Substitutions in an antibody Fv designed against the lipoprotein OsmE

The starting design was an antibody Fv of 224 residues, modelled against the osmotically inducible lipoprotein OsmE from Stutzerimonas nitrititolerans. All structures and binding changes described here were predicted by computation, and none was observed experimentally.

Target sequence: MLKHAFIAIGLVTAVSGCASNSQNPLDRVTYRGEPLVKDVKHGMSQERVLALGGEPSSVTPRTARPGLCQEYVLYHDGHETPYYVTFDSSGHVDGKGFLTCAQMEENQR

Starting design: VH: EVQLQQSGAELVKAGASVKLSCPASGLTIGTPSMHWVKQRPEQGLEWIGRILPLIGLIKFDPKFQGKATITADTSSNTAYLQLSSLTSEDTAVYYCARRERGVLEYWGQGTTLTVSS VL: DIQMTQSSSSFSVSLGDRVTITCKATEDIKEYLAWYQQKPGSAPRLLISGASLLQTGVPSRFSGSGSGKDYTLSITSLQTEDVATYYCQQYRTLPFTFGGGTKLEIK

Computed backbone of the complex, before any changes:
């Protein structure tokens, strides 16, 4: 699926110009009102992120760097889109984006 | 094929403890959370808590704090629910469930616990 | 905690009916809403996730909709195998919470 050295399948066949493992570029527009997208900032505590986004679908140790990756599934009109929030070793946000944690880890290698 | 094959029915005396098991097959219980749900006929479905087996992170509904203990053994691919100081209120069916893509998708068949006086 | 309310505890229905079951949350749950079917002696079966995403193997006569606090499950041509209890569940925040259930009974 997502492979080291391989582009994960995230193809959006109806959307021109997207990278093969990148997400629908309209996702920023679609989810702009979602607290995880709108309000989560670099340096924010994990506790605050949980208050904004609720229970993540998974939490995994990071492999490319120390810390944790929280993975969410966002919903809009019958569609689901992955969203990650990463935390450094001190428990503060240092990344977020429309990928699974696995896809994010592949991109950091 | 994913299966959560829960342990068999239990009849236990009030005041005792019981440990229910949920061995999984077809999937590894490392990253996805494993959940426990209680069902009494008049009370419907009640979420007890969950564990993230890979990192051992546990959360409970506050009303089960002190009553329930959730553990997992990744080497045996099994989640556990222990209930202590049993009373008649603990008589119920207990389900384990595996979270998949954010939702409780895979459910065990349930273990019926009966607490006798 | 987010409370989930299903306004009807039971419906008497006829085969072929259109049935609509409602579920209300005390807070906006952002479509983090699942529907389960449960038959006597069996575990709950996931029908719908994300308010409207039909699960594999679930008949297309089932559908879900809603947003914010208000959600519905619809069955458009009731079959005998649809006689069951239906639960909604929010999974936005812990503790996860279920509605009280709605039992369908054939007239």

Heavy- and light-chain residues carry the prefixes H: and L: and are numbered sequentially along each chain; unprefixed residues belong to the target.

The heavy chain lay along the target's S57–P61 strand, with H:T31 against T60, H:L52 against V59 and H:L54 against P61. H:R50 and H:R99 formed salt bridges with E55, which also touched L:L94 and L:F96. The light chain gathered L:Y32, L:L53 and L:Y91 around Y75 on another strand. Further salt bridges joined L:R92 to E34 and H:R101 to E80, while L:E31 sat near the like-charged D77. Each design was compared with the parent sequence, meaning the best found up to that point.

(1) L:Y32->G ranked worse than the parent sequence. This CDR-L1 tyrosine had packed on Y75 and hydrogen-bonded to the backbone of V73, whereas glycine made no lasting contact. L:L53 also came away from Y75 and G78. New contacts from H:R101 to Y75 and from L:E31 to H76 apparently did not compensate for the missing ring and hydroxyl.

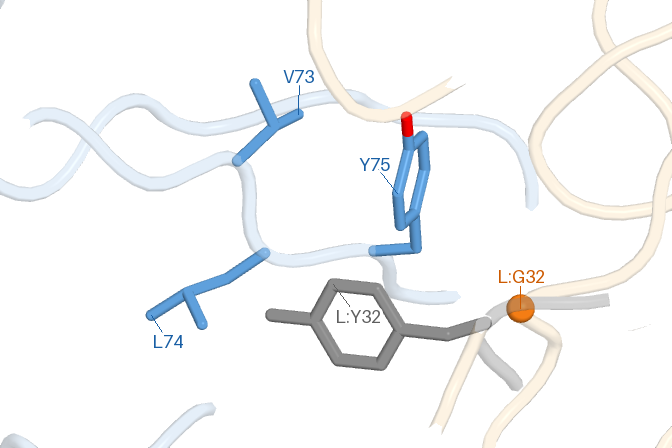
L:Y32->G beside V73, L74 and Y75, with the old side chain in gray, the new residue in orange and the target in blue. The close-ups each come from a single predicted structure, whose polar contacts are dashed; some don't hold up in repeat predictions, and the text doesn't count them.

(2) L:R92->Y, in CDR-L3, was a far poorer predicted binder. The arginine had formed a salt bridge with E34 and a main-chain hydrogen bond with E55. With tyrosine, the complex could not be modelled reliably. A neutral ring cannot replace a charge pair, so losing the E34 bridge was a plausible cause.

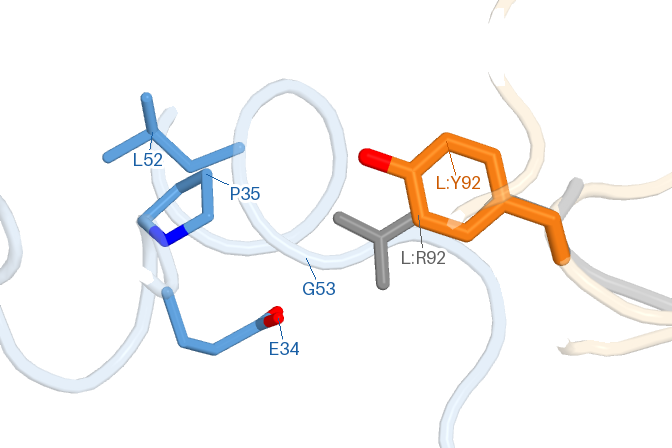
L:R92->Y laid onto the earlier pose, with target residues E34, P35, L52 and G53.

(3) With L:E31->K + L:Q55->E + L:L94->P, predicted binding was far weaker. Lysine removed the like-charge pairing with D77 but found no stable partner. L:55, in CDR-L2, had no persistent contact in either form, and proline at L:94 only grazed E55, where leucine had packed. The loss could not be assigned to any one substitution.

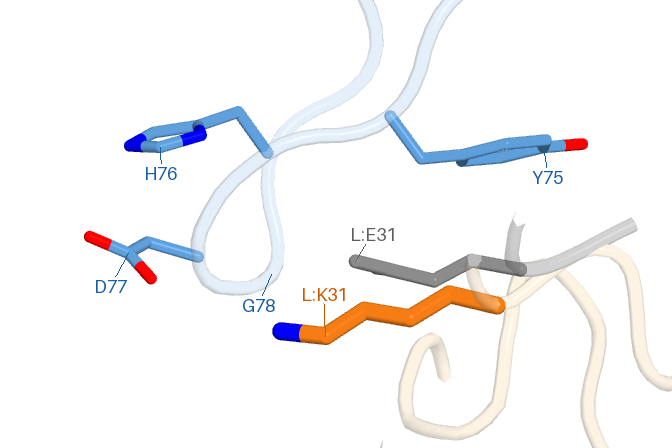
L:E31->K near Y75, H76, D77 and G78.

(4) L:G50->R ranked far worse. The CDR-L2 glycine had only brushed Y75, and arginine packed against it. However, L:Y32 lost its hold on V73 and Y75, and L:Y91 lost its hydrogen bond to Y75, although H:I55 gained contact with L68. The long side chain probably crowded the tyrosines already surrounding Y75.

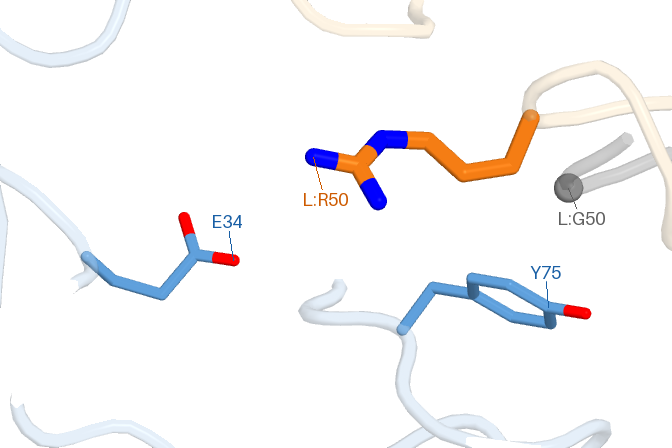
L:G50->R with E34 and Y75.

(5) L:S49->K ranked better and became the parent sequence. Serine at this framework position had made no sustained contact, whereas lysine was long enough to form a salt bridge with E80, the likely source of the gain. Nearby, L:E31 acquired a hydrogen bond to the backbone of G78, and L:L53 ceased to pack on that residue.

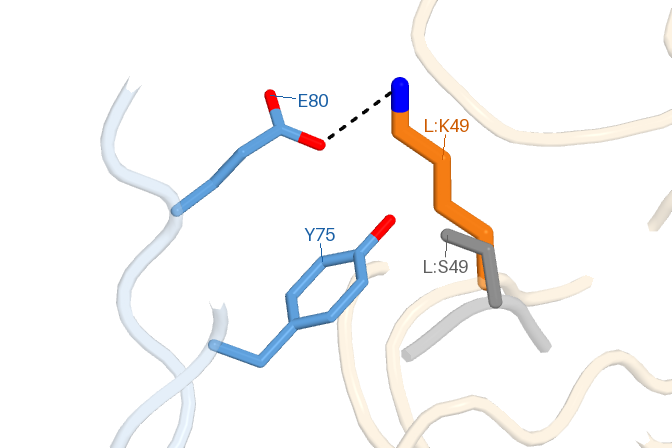
L:S49->K with Y75 and E80.

(6) L:G50->R, now in the presence of L:K49, gave weaker predicted binding. Arginine again packed on Y75, and this time the pose shifted. H:L54 left V59 and L:E31 moved away from D77, while new contacts included H:I55 on P61 and a hydrogen bond from H:R99 to the E55 backbone. The rearrangement suggested that the interface had little room for a side chain here.

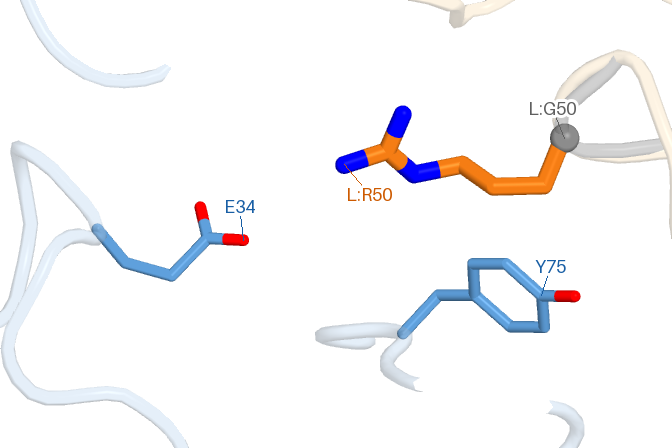
L:G50->R with E34 and Y75, the old binder laid onto the new pose.

(7) H:T31->G + L:Y32->F + L:L94->K produced a far poorer predicted binder. In CDR-H1, glycine kept the main-chain hydrogen bond to V59 but lost threonine's packing on V59 and T60. Phenylalanine stayed on Y75 but lacked the hydroxyl to bond with V73. Lysine packed on E55 as leucine had, without forming a salt bridge. Either lost interaction could have contributed, but no substitution was isolated.

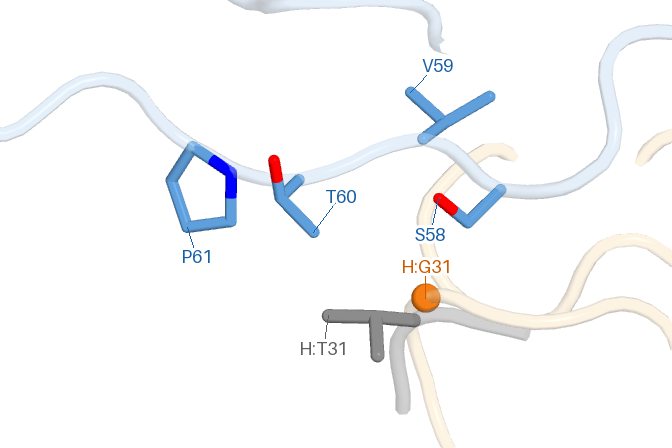
H:T31->G beside S58, V59, T60 and P61.

(8) Predicted binding was far weaker with L:L53->K. This CDR-L2 leucine had packed on both Y75 and E80, and lysine retained only the E80 contact, with no salt bridge despite the opposite charges. H:R99 gained a hydrogen bond to the E55 backbone. The position seemed to need a nonpolar surface against Y75 more than another positive charge near E80.

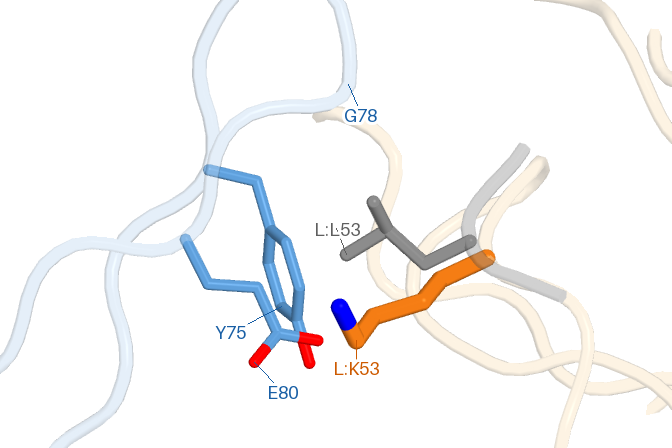
L:L53->K with Y75, G78 and E80.

(9) H:R101->K ranked about the same, and the parent sequence was retained. In the model of that sequence, this CDR-H3 residue no longer paired with E80 and instead used its backbone to hydrogen-bond to S57. Lysine preserved both the bond and the positive charge, which probably explained the indifference.

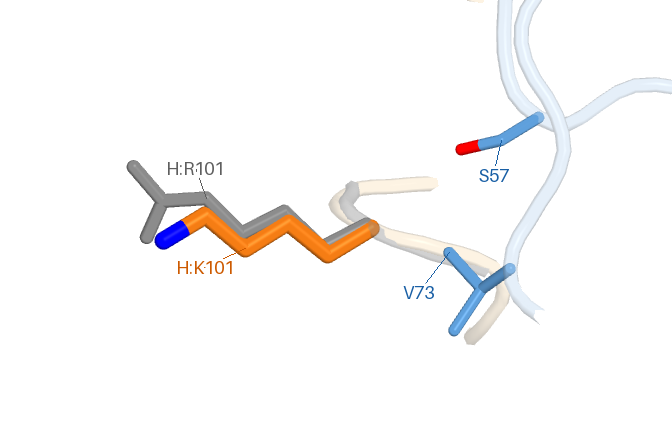
H:R101->K near S57 and V73.

(10) L:L53->N was a poorer predicted binder. Asparagine hydrogen-bonded to E80 and the backbone of G78, but gave up leucine's packing on Y75 and E80. Both replacements at this position had thus lost Y75, suggesting that covering its ring was worth more than added polar contacts, which must compete with water.

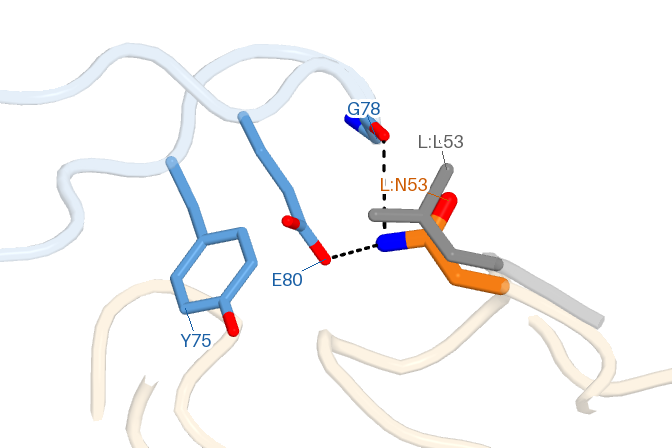
L:L53->N with Y75, G78 and E80.

(11) L:G50->K ranked far worse. Like arginine, lysine pressed on the Y75 ring that glycine had scarcely touched, and the pose shifted. H:L54 again left V59 and L:E31 left D77, as H:I55, H:R99 and H:R101 picked up other contacts. This strengthened the inference that a long side chain here displaced the surrounding interface.

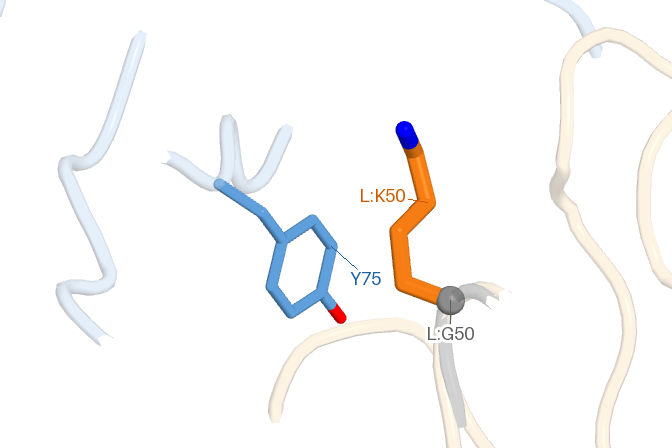
L:G50->K beside Y75, the old binder laid onto the new pose.

(12) With H:P32->N, predicted binding was stronger, and this design became the parent sequence. Both proline and asparagine made only glancing contact with S57 and S58, so the contacts did not explain the gain. Removing proline's backbone constraint may have let CDR-H1 settle more comfortably, but this remained conjecture.

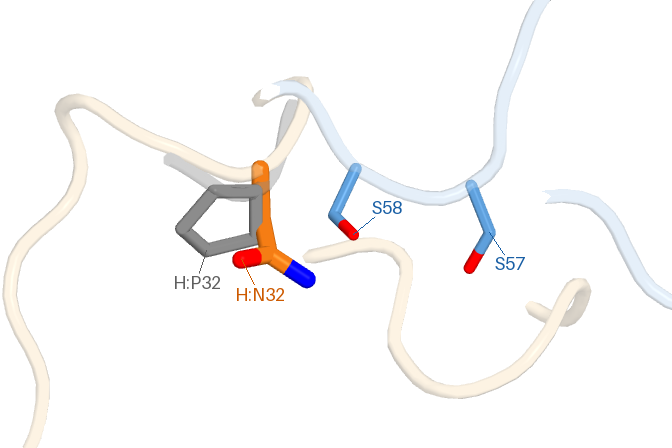
H:P32->N beside S57 and S58.

(13) H:R101->K, repeated on the new parent sequence, again left the ranking essentially unchanged and was not kept. The backbone hydrogen bond to S57 persisted, consistent with either basic side chain serving equally well.

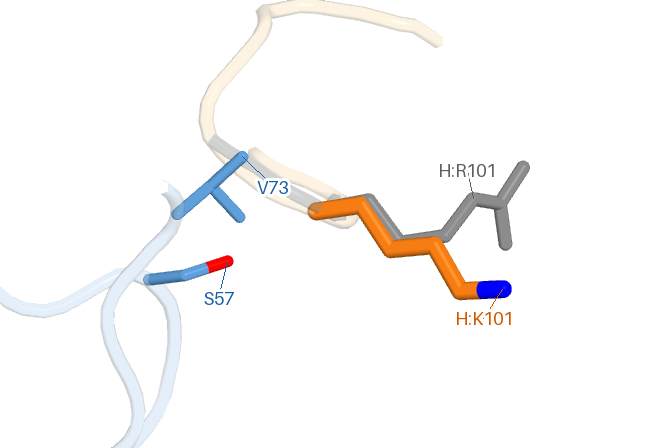
H:R101->K with S57 and V73.

(14) L:F96->W made no appreciable difference to predicted binding and was not adopted. The CDR-L3 phenylalanine had touched E55 in the starting design, but in this background neither ring maintained contact with the target. The larger indole appeared merely to be tolerated.

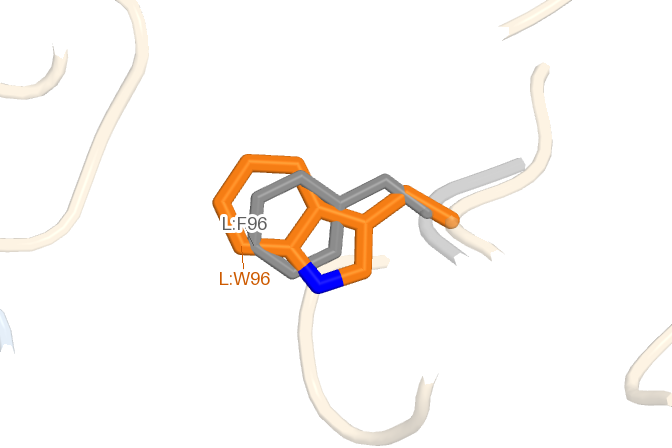
L:F96->W, with no target residue close enough to be drawn.

(15) H:L57->S + H:R99->V + L:F96->W was a better predicted binder and became the parent sequence. In CDR-H2, serine largely relinquished leucine's contact with target L50. In CDR-H3, valine kept the packing on S57 but lost arginine's hydrogen bonds to the E55 and P56 backbone, and tryptophan now packed on E55. H:L52 moved from V59 to P56, H:I55 reached Q46, and H:R101 lost its bond to S57. Since tryptophan alone had been neutral, the gain presumably required one or both heavy-chain substitutions, perhaps through repacking around E55 and P56.

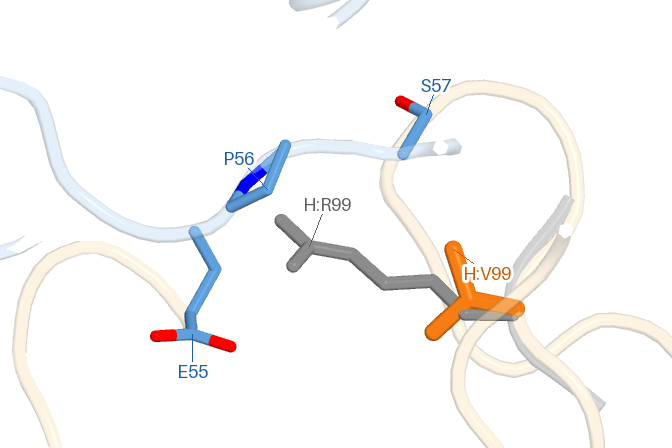
H:R99->V beside E55, P56 and S57.

(16) L:Y32->W + L:G50->K + L:R92->D ranked far worse. Tryptophan packed on Y75 without the hydrogen bond to V73, and lysine again pressed on Y75. Aspartate abolished the salt bridge with E34, whose charge it shared. H:L54 also lost P61, and L:E31 lost its contacts with H76 and the D77 backbone. L:G50->K had been very costly alone, so the shares of the other substitutions were unclear.

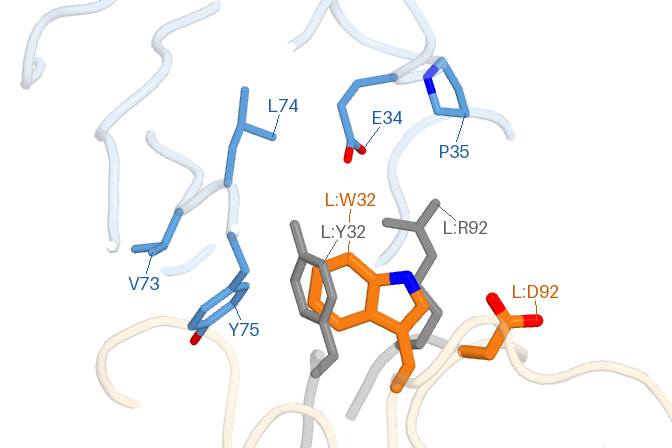
L:Y32->W and L:R92->D with E34, P35, V73, L74 and Y75.

(17) H:L52->K + L:G50->S + L:R92->Y gave far weaker predicted binding, and no dependable pose emerged. The original residues had respectively packed on P56, skimmed Y75 and paired with E34. L:R92->Y alone had failed similarly and might have sufficed here, so little could be concluded about the lysine or serine.

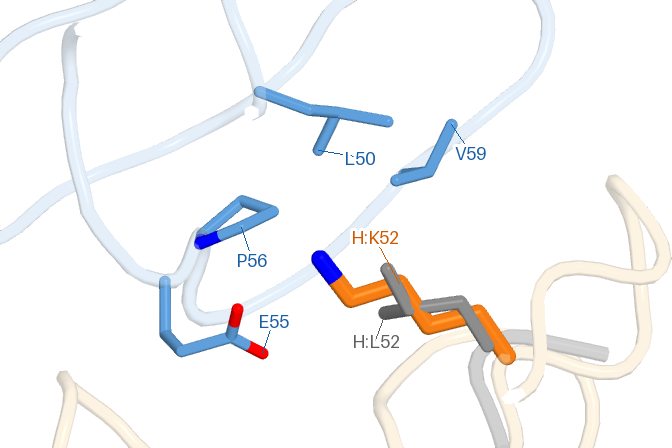
H:L52->K laid onto the earlier pose, with target residues L50, E55, P56 and V59.

(18) H:G102->S ranked level with the parent sequence and was not retained. Serine kept this CDR-H3 position's backbone hydrogen bond to S57, added another through its side chain and packed on V73. The extra contacts brought no evident benefit, possibly because burying a hydroxyl cost as much as it returned.

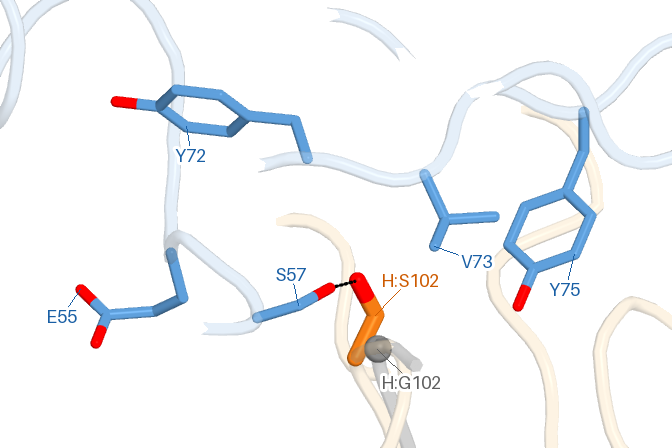
H:G102->S among E55, S57, Y72, V73 and Y75.

The best design overall was design 15, which carried H:P32->N + H:L57->S + H:R99->V + L:S49->K + L:F96->W. It ranked far better than the start, and its interface was predicted with confidence.

Final design: VH: EVQLQQSGAELVKAGASVKLSCPASGLTIGTNSMHWVKQRPEQGLEWIGRILPLIGSIKFDPKFQGKATITADTSSNTAYLQLSSLTSEDTAVYYCARVERGVLEYWGQGTTLTVSS VL: DIQMTQSSSSFSVSLGDRVTITCKATEDIKEYLAWYQQKPGSAPRLLIKGASLLQTGVPSRFSGSGSGKDYTLSITSLQTEDVATYYCQQYRTLPWTFGGGTKLEIK

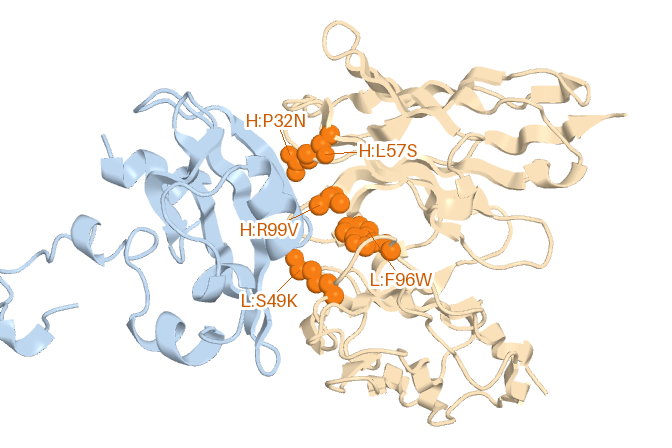
The final complex, with the target in pale blue, the binder in pale orange and side chains that differ from the start as orange spheres.

Taken together, the predictions favored a close fit around Y75: tyrosine at L:32, with its hydroxyl reaching the V73 backbone, leucine at L:53, and glycine at L:50 to leave room. L:Y91 completed this cluster but was never varied. They also favored positive charge where it could pair with an acid, namely L:K49 with E80 and L:R92 with E34, while the unvaried H:R50 engaged E55.

The rest of the favored interface was largely uncharged. H:T31, H:L52, H:L54, H:I55 and H:V99 packed along P56–P61, the backbones of H:T31 and H:G102 bonded to that strand, and L:L94 and L:W96 lay against E55, although their individual contributions were not established. Asparagine was preferred to proline at H:32, while H:101 accepted arginine or lysine and H:102 glycine or serine. The predictions argued against long basic side chains at L:50, polar or charged ones at L:53, removal of the L:Y32 ring and loss of the L:R92 charge. An added charge or hydrogen bond was not favored when it came at the expense of the packing on Y75.